# Side-chain replacements in a nanobody directed at a bacterial AP2 domain-containing protein

Target, a bacterial AP2 domain-containing protein (possibly a single domain of it): MRFQDLSGKFYGRLTVIKRVENLNNHPAYLCQCECGKQLVVRAQSLTSGNTKSCGCLRKDNHFHIHGGKGTRLYRIWKAMKTRCYNPNFHQYKDWGGRGINVCPEWLNDFQAFYDWGMSHGYQNDLSIDRIDNDKGYSPDNCRWATAKEQAQNRRERVRV

Starting nanobody (numbered sequentially, not by an antibody scheme): QVQLVESGGGLVQSGDSLRLSCTASGRTFGLMFLGWYRQAPGKRRELVADISQDGSTDYADSVKGRFTISRDNTKDTVYLQMNSLKPEDTAVYYCNALDNFPFIDYWGKGTQVTVSS

The predicted pose of the binder on its target:
Amino acid sequence: MRFQDLSGKFYGRLTVIKRVENLNNHPAYLCQCECGKQLVVRAQSLTSGNTKSCGCLRKDNHFHIHGGKGTRLYRIWKAMKTRCYNPNFHQYKDWGGRGINVCPEWLNDFQAFYDWGMSHGYQNDLSIDRIDNDKGYSPDNCRWATAKEQAQNRRERVRV
Amino acid sequence: QVQLVESGGGLVQSGDSLRLSCTASGRTFGLMFLGWYRQAPGKRRELVADISQDGSTDYADSVKGRFTISRDNTKDTVYLQMNSLKPEDTAVYYCNALDNFPFIDYWGKGTQVTVSS
């Protein structure tokens, strides 16, 4: 099996410099972040999209000032939480009122949601869509869809 | 179709106040996540303030304490009260509405705000 060298590739704010000694028995790379810091990252964390910076994305002026509030992804994330957890939301009965939740990985971690969205095909004209309408929001149960696709999938999922 | 129309922009002096309004035609705002964005020449569009369906508000740090977003669902209008204006607030201000289901954005054409020193 050929070794996959990630050197010179870009992942978010990281540029992969070189392979280094394995980290906990996993292939690892020295990375340069745009903010000036260097860090060692596992290959799988880079390729999966779990690591896109040294942590500075939350401190970047755009992200840090708003905690990501200037992004459409933040507004979607906040709207998911409102429909699942705010009983005063007028459509709560269709989400939180019937047990639809946001997964623990996303619930209090917008960065995790943002990274998932960008690595799973987010575009500014797409909506988050639950694949199984009886399950909550999670990496395994969400996709990016057009409004037309979302409406069609609601009717189809009822039969399963 | 939803169309958003901004009004209330203009030329003002540093330290002045200005109130922007944005009205929708064809639909009610009651289910939408509303916001004000701005774009200065040569810069990317940035969030100024937003207000969720339940009335929760968030602000850019650069405008906290000076700007106030509010909504009046009976008039399908969102407002941005801008106090203590500075030259760095000069931009085209855009109204945005994000429909709650599906998540579809609507944008206004923008209104110019110019703050002279």

All structures were generated computationally, and their effects on binding were predicted from the modelled interfaces rather than measured.

## CDR1 and CDR2

For the F33M variant, predicted affinity rose relative to the starting design. The starting nanobody could not be placed reliably on the target, whereas M33 in CDR1 lay against target R75 and K78 and formed a backbone hydrogen bond with R75. A flexible methionine may have fitted between these long side chains more easily than a rigid ring. This variant became the baseline, the best design so far and the parent of the next variant.

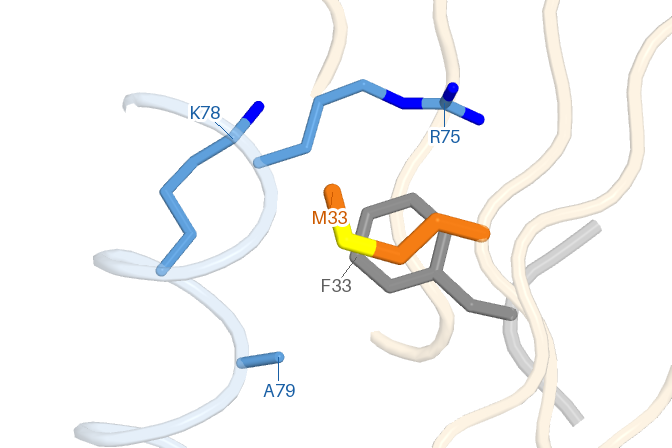
F33M beside target R75, K78 and A79, with the old side chain in gray, the new one in orange and target residues in blue. Here and below, any dashes link polar atoms that lie close in one sampled model; a bond that most other predictions lack is treated as absent in the text.

Relative to the baseline, D50I was predicted to bind far worse. D50 in CDR2 had formed salt bridges with target R75 and K78, and with isoleucine no dependable binding mode emerged. This basic patch probably needed the countercharge, and D50 was retained.

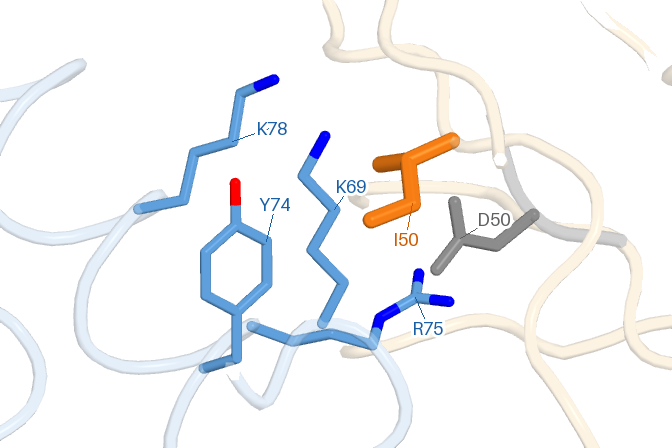
D50I with target K69, Y74, R75 and K78.

Carrying D54G, the modelled complex appeared less stable than the baseline. Binder D54 had only grazed target T82 and N86, and glycine made no lasting contact. The salt bridge from binder D50 to target R75 also disappeared, suggesting an indirect effect, perhaps through a more flexible CDR2. The replacement was dropped.

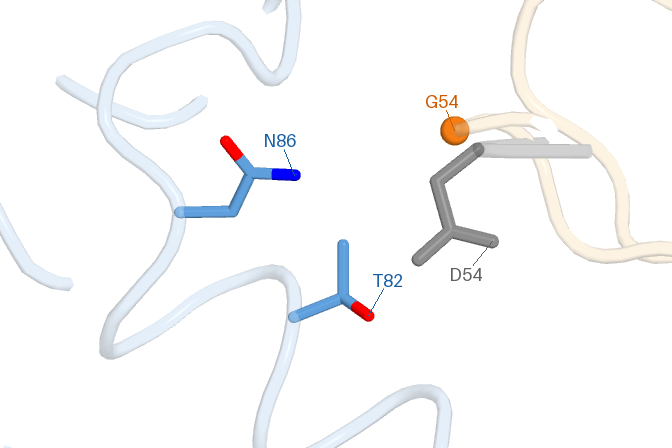
D54G with target T82 and N86.

The model indicated improved binding for L31D, which was carried forward. L31 in CDR1 had rested against target H90; aspartate touched both F89 and H90 and hydrogen-bonded to the histidine, which a leucine side chain cannot do. The nanobody also shifted, bringing its N100 to target A79 and its F103 to target R72, while losing contacts that included the D50 bridge to target R75. The gain may therefore have reflected repositioning as well as the new bond.

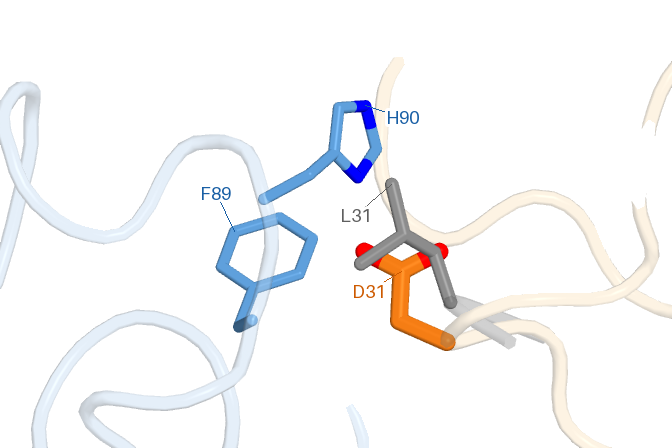
L31D with target F89 and H90, the previous binder superimposed on the new pose.

For the Q53L variant, computed affinity rose above the baseline. Glutamine at this CDR2 position had scarcely reached target N86 and N88, whereas leucine settled against both and against F89, whose ring plausibly suited a nonpolar neighbor. In CDR3, F101 gained contact with target R83 and a backbone hydrogen bond to Q91, although binder N100 lost hydrogen bonds to target A79 and R83. Q53L joined the baseline.

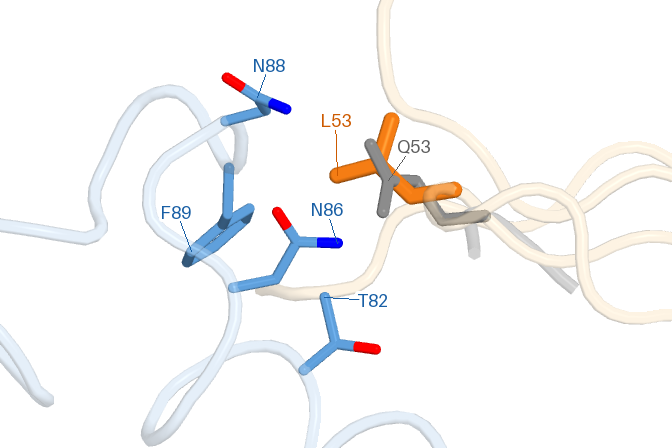
Q53L with target T82, N86, N88 and F89.

Compared with the baseline, G30R was expected to bind worse and was not kept. Neither residue at this CDR1 position engaged the target consistently, so direct contacts did not explain the result. Nearby, binder D31 lost target F89 and binder L53 lost target N88, possibly because the loop changed shape without its glycine.

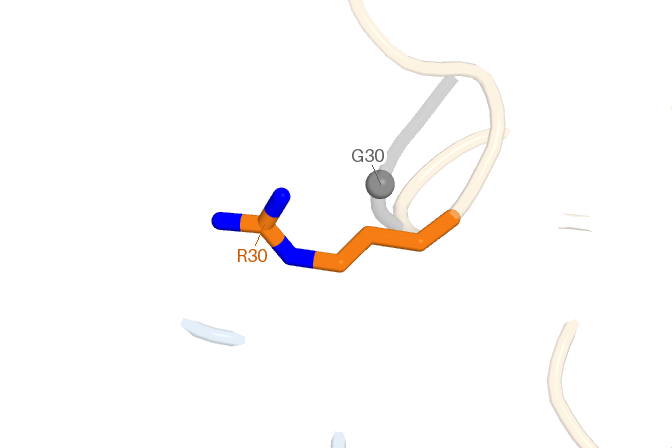
G30R, with no target residue near enough to be drawn.

## CDR3 and the neighboring CDR2 surface

With P102T, the computed complex appeared far less stable than the baseline. P102 in CDR3 had leaned on target A151, while threonine made a backbone hydrogen bond to Q150. Binder M33 and L47 gained contacts with target R75, but binder L53 left target N86 and N88, and binder D58 no longer lay against target K69. Proline, which was retained, may have held CDR3 in a shape that also let CDR2 seat properly.

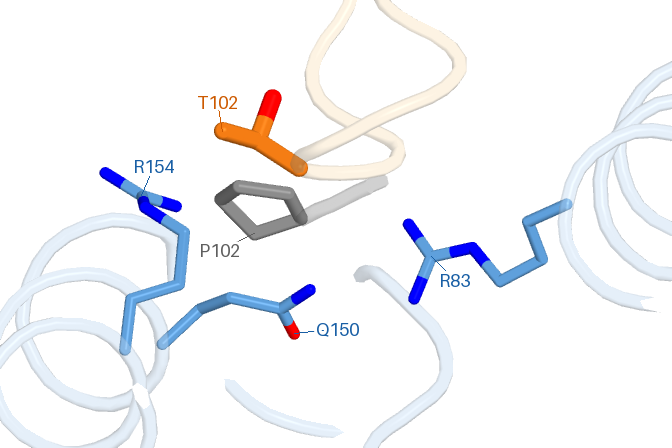
P102T with target R83, Q150 and R154, the previous binder superimposed on the new pose.

Modelling of L53D pointed to impaired binding, and leucine stayed. Aspartate formed a hydrogen bond to target N86 but gave up leucine's close fit against N86, N88 and F89. Covering this loop apparently mattered more than bonding to one of its polar groups.

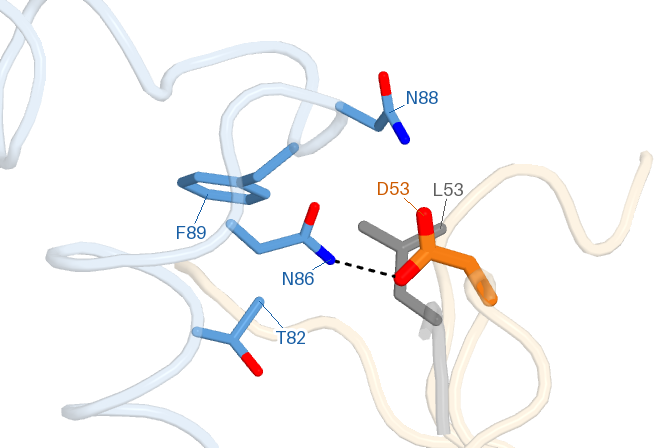
L53D with target T82, N86, N88 and F89.

For the N96G variant, predicted affinity fell far below the baseline. N96, at the base of CDR3, had hydrogen-bonded to target R75, and the glycine variant could not be positioned with confidence. Loss of that bond, added backbone freedom or both may have been responsible. N96 was kept.

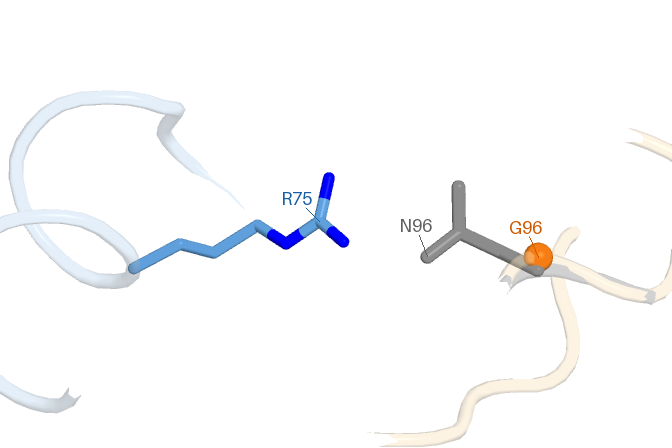
N96G with target R75, the variant superimposed on the earlier design's pose.

Relative to the baseline, N100L was predicted to bind worse and was set aside. Leucine preserved this CDR3 residue's contacts with target T82 and F89 and its backbone hydrogen bond to R83, and also reached A79. However, binder L53 lost target N86 and N88, and binder F101 lost its bond to target Q91. These losses seemed to outweigh the local gain and the new contacts of binder M33 with target R75 and A79.

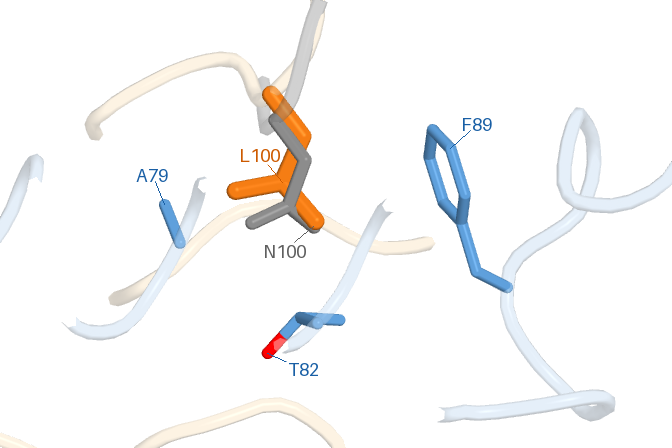
N100L with target A79, T82 and F89.

## The flanks of CDR2

Carrying D58F, the modelled complex appeared more stable than the baseline, and the replacement was adopted. Binder D58 had formed salt bridges with target K69 and K78; phenylalanine instead nestled against I65, T71 and Y74. Binder M33 gained target R75 and A79, and framework L47 moved from target G70 to T71, while binder D50 lost its bridge to K78. Burying a ring on this largely nonpolar patch was probably worth more than pairing with lysines, which water can readily solvate.

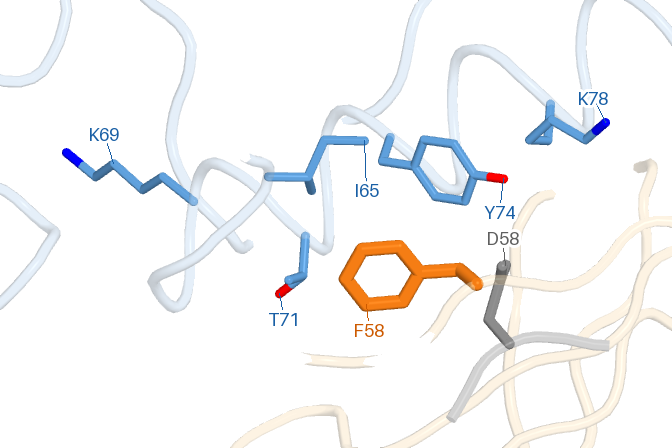
D58F with target I65, K69, T71, Y74 and K78.

The model indicated essentially unaltered binding for S52G. Serine and glycine each only brushed target K78, so the hydroxyl at this CDR2 position seemed to contribute little. The baseline kept S52.

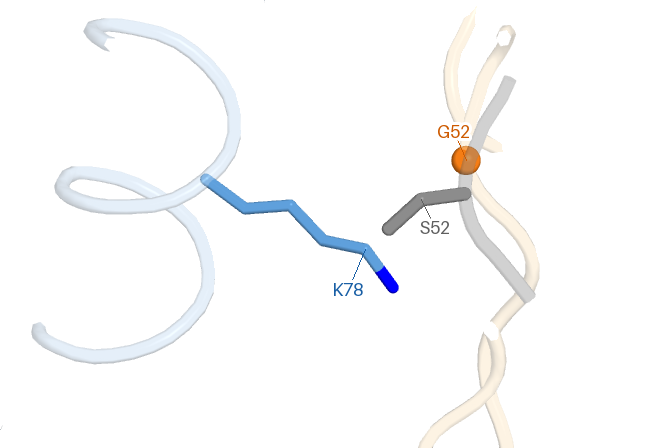
S52G with target K78.

## The CDR3 and CDR2 loops

For the F103D variant, computed affinity fell steeply. F103 in CDR3 had spread across target R72, R75, I76, A79 and S127. Aspartate stayed against I76 and S127, formed a salt bridge with R83, and made backbone-mediated hydrogen bonds with R72, S127 and I128. Meanwhile, binder L53 lost target T82 and N86, and binder S56 lost its hydrogen bond to target K78. The new polar bonds apparently could not make up for the missing ring and the loosened CDR2, and F103 was retained.

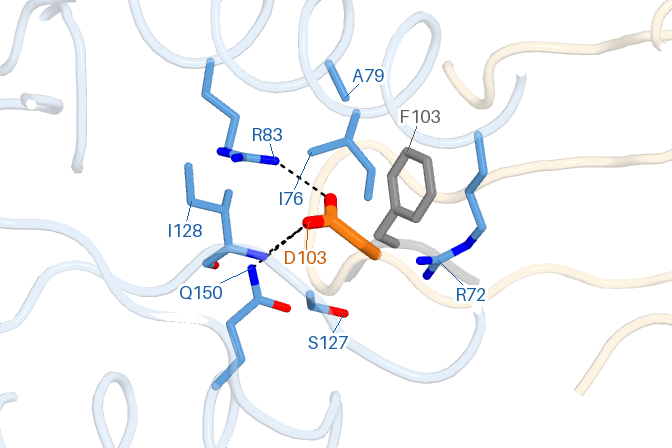
F103D with target R72, I76, A79, R83, S127, I128 and Q150.

Against the baseline, N100R was expected to bind far worse and was discarded. Binder N100 had sat among target A79, T82 and F89, with a backbone hydrogen bond to R83, but arginine yielded no reliable placement. Its length and its positive charge near R83 were both plausible causes. Together with N100L, this suggested a site suited to a compact, neutral, polar residue.

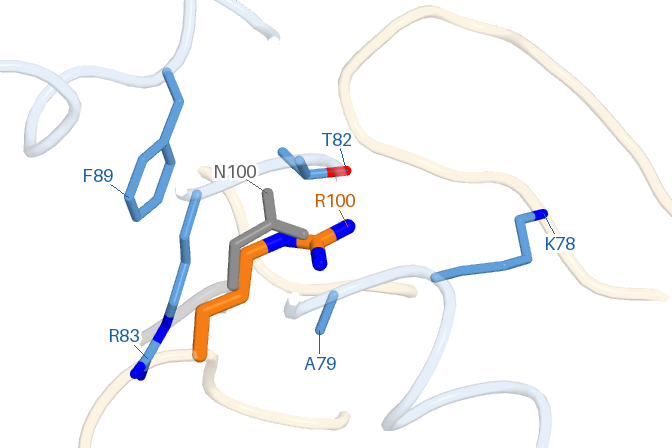
N100R with target K78, A79, T82, R83 and F89.

With L53P, the predicted complex appeared far less stable, leaving the baseline unchanged. Binder L53 had by then covered target T82, N86, N88 and F89, whereas proline held no persistent contact. The nanobody shifted, and although its D105 gained a salt bridge to target R75, its D50 lost the one it had regained there. Proline probably both removed the leucine's contact surface and distorted CDR2.

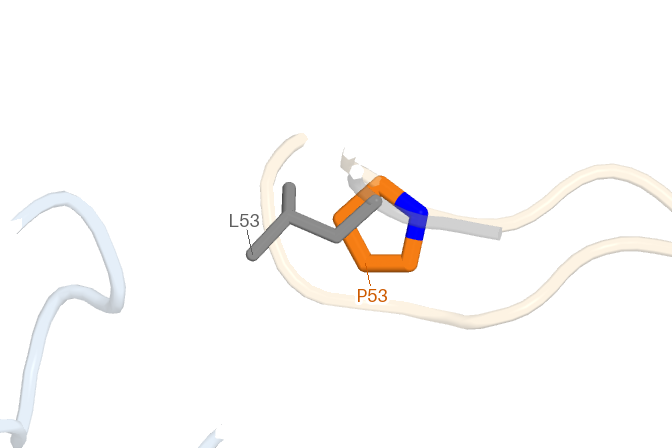
L53P, with the previous binder superimposed on the new pose and no target residue near enough to be drawn.

Modelling of L53R indicated severely impaired binding, and leucine again remained. Its fit against target T82, N86, N88 and F89 gave way to a complex with no well-defined arrangement. A long cation was presumably ill suited to this uncharged patch on a basic protein. Leucine's advantage over glutamine, aspartate, proline and arginine suggested a need for a nonpolar side chain with enough reach.

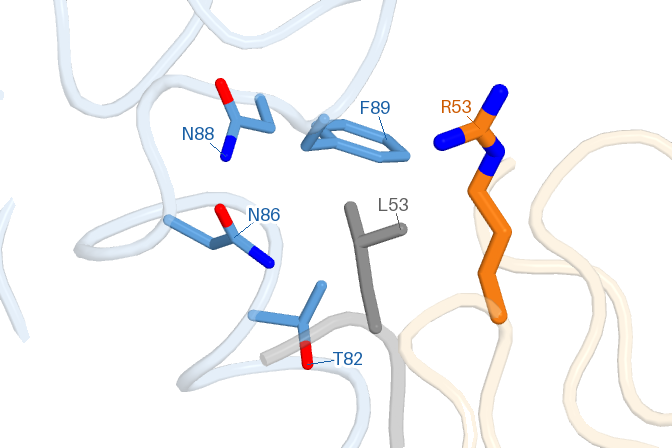
L53R with target T82, N86, N88 and F89.

## The interface as a whole

The best design was F33M+L31D+Q53L+D58F. It was predicted to bind far better than the starting nanobody, and its interface was modelled with confidence.

Final sequence: QVQLVESGGGLVQSGDSLRLSCTASGRTFGDMMLGWYRQAPGKRRELVADISLDGSTFYADSVKGRFTISRDNTKDTVYLQMNSLKPEDTAVYYCNALDNFPFIDYWGKGTQVTVSS

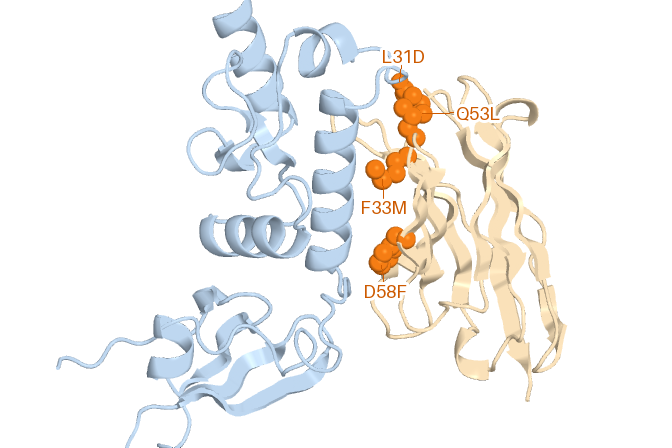
The final complex, with the target in pale blue, the binder in pale orange and side chains that differ from the start as orange spheres.

The predictions favored a binder that surrounded target R75, with an acidic residue at position 50, hydrogen-bonding side chains at Y37 and N96, and nonpolar ones at M33, L47 and L98. Aromatic residues extended this core: binder F58 on target I65, T71 and Y74, binder F103 along the helix from target R72 to A79, and binder F101 against target R83, W95 and R154. The roles of Y37, L47, L98 and F101 rested on modelled contacts alone, since they were never varied. Along the target loop from N86 to H90, the preferred binder residues were a leucine at 53, a hydrogen-bonding aspartate at 31 and a compact polar asparagine at 100.

The predictions disfavored arginine at binder positions 30, 53 and 100, removal of the side chains that bonded to target R75, and trading the nonpolar coverage of L53 or F103 for polar bonds. They also favored keeping G30, D54 and P102, which may have shaped their loops, and avoiding proline at 53.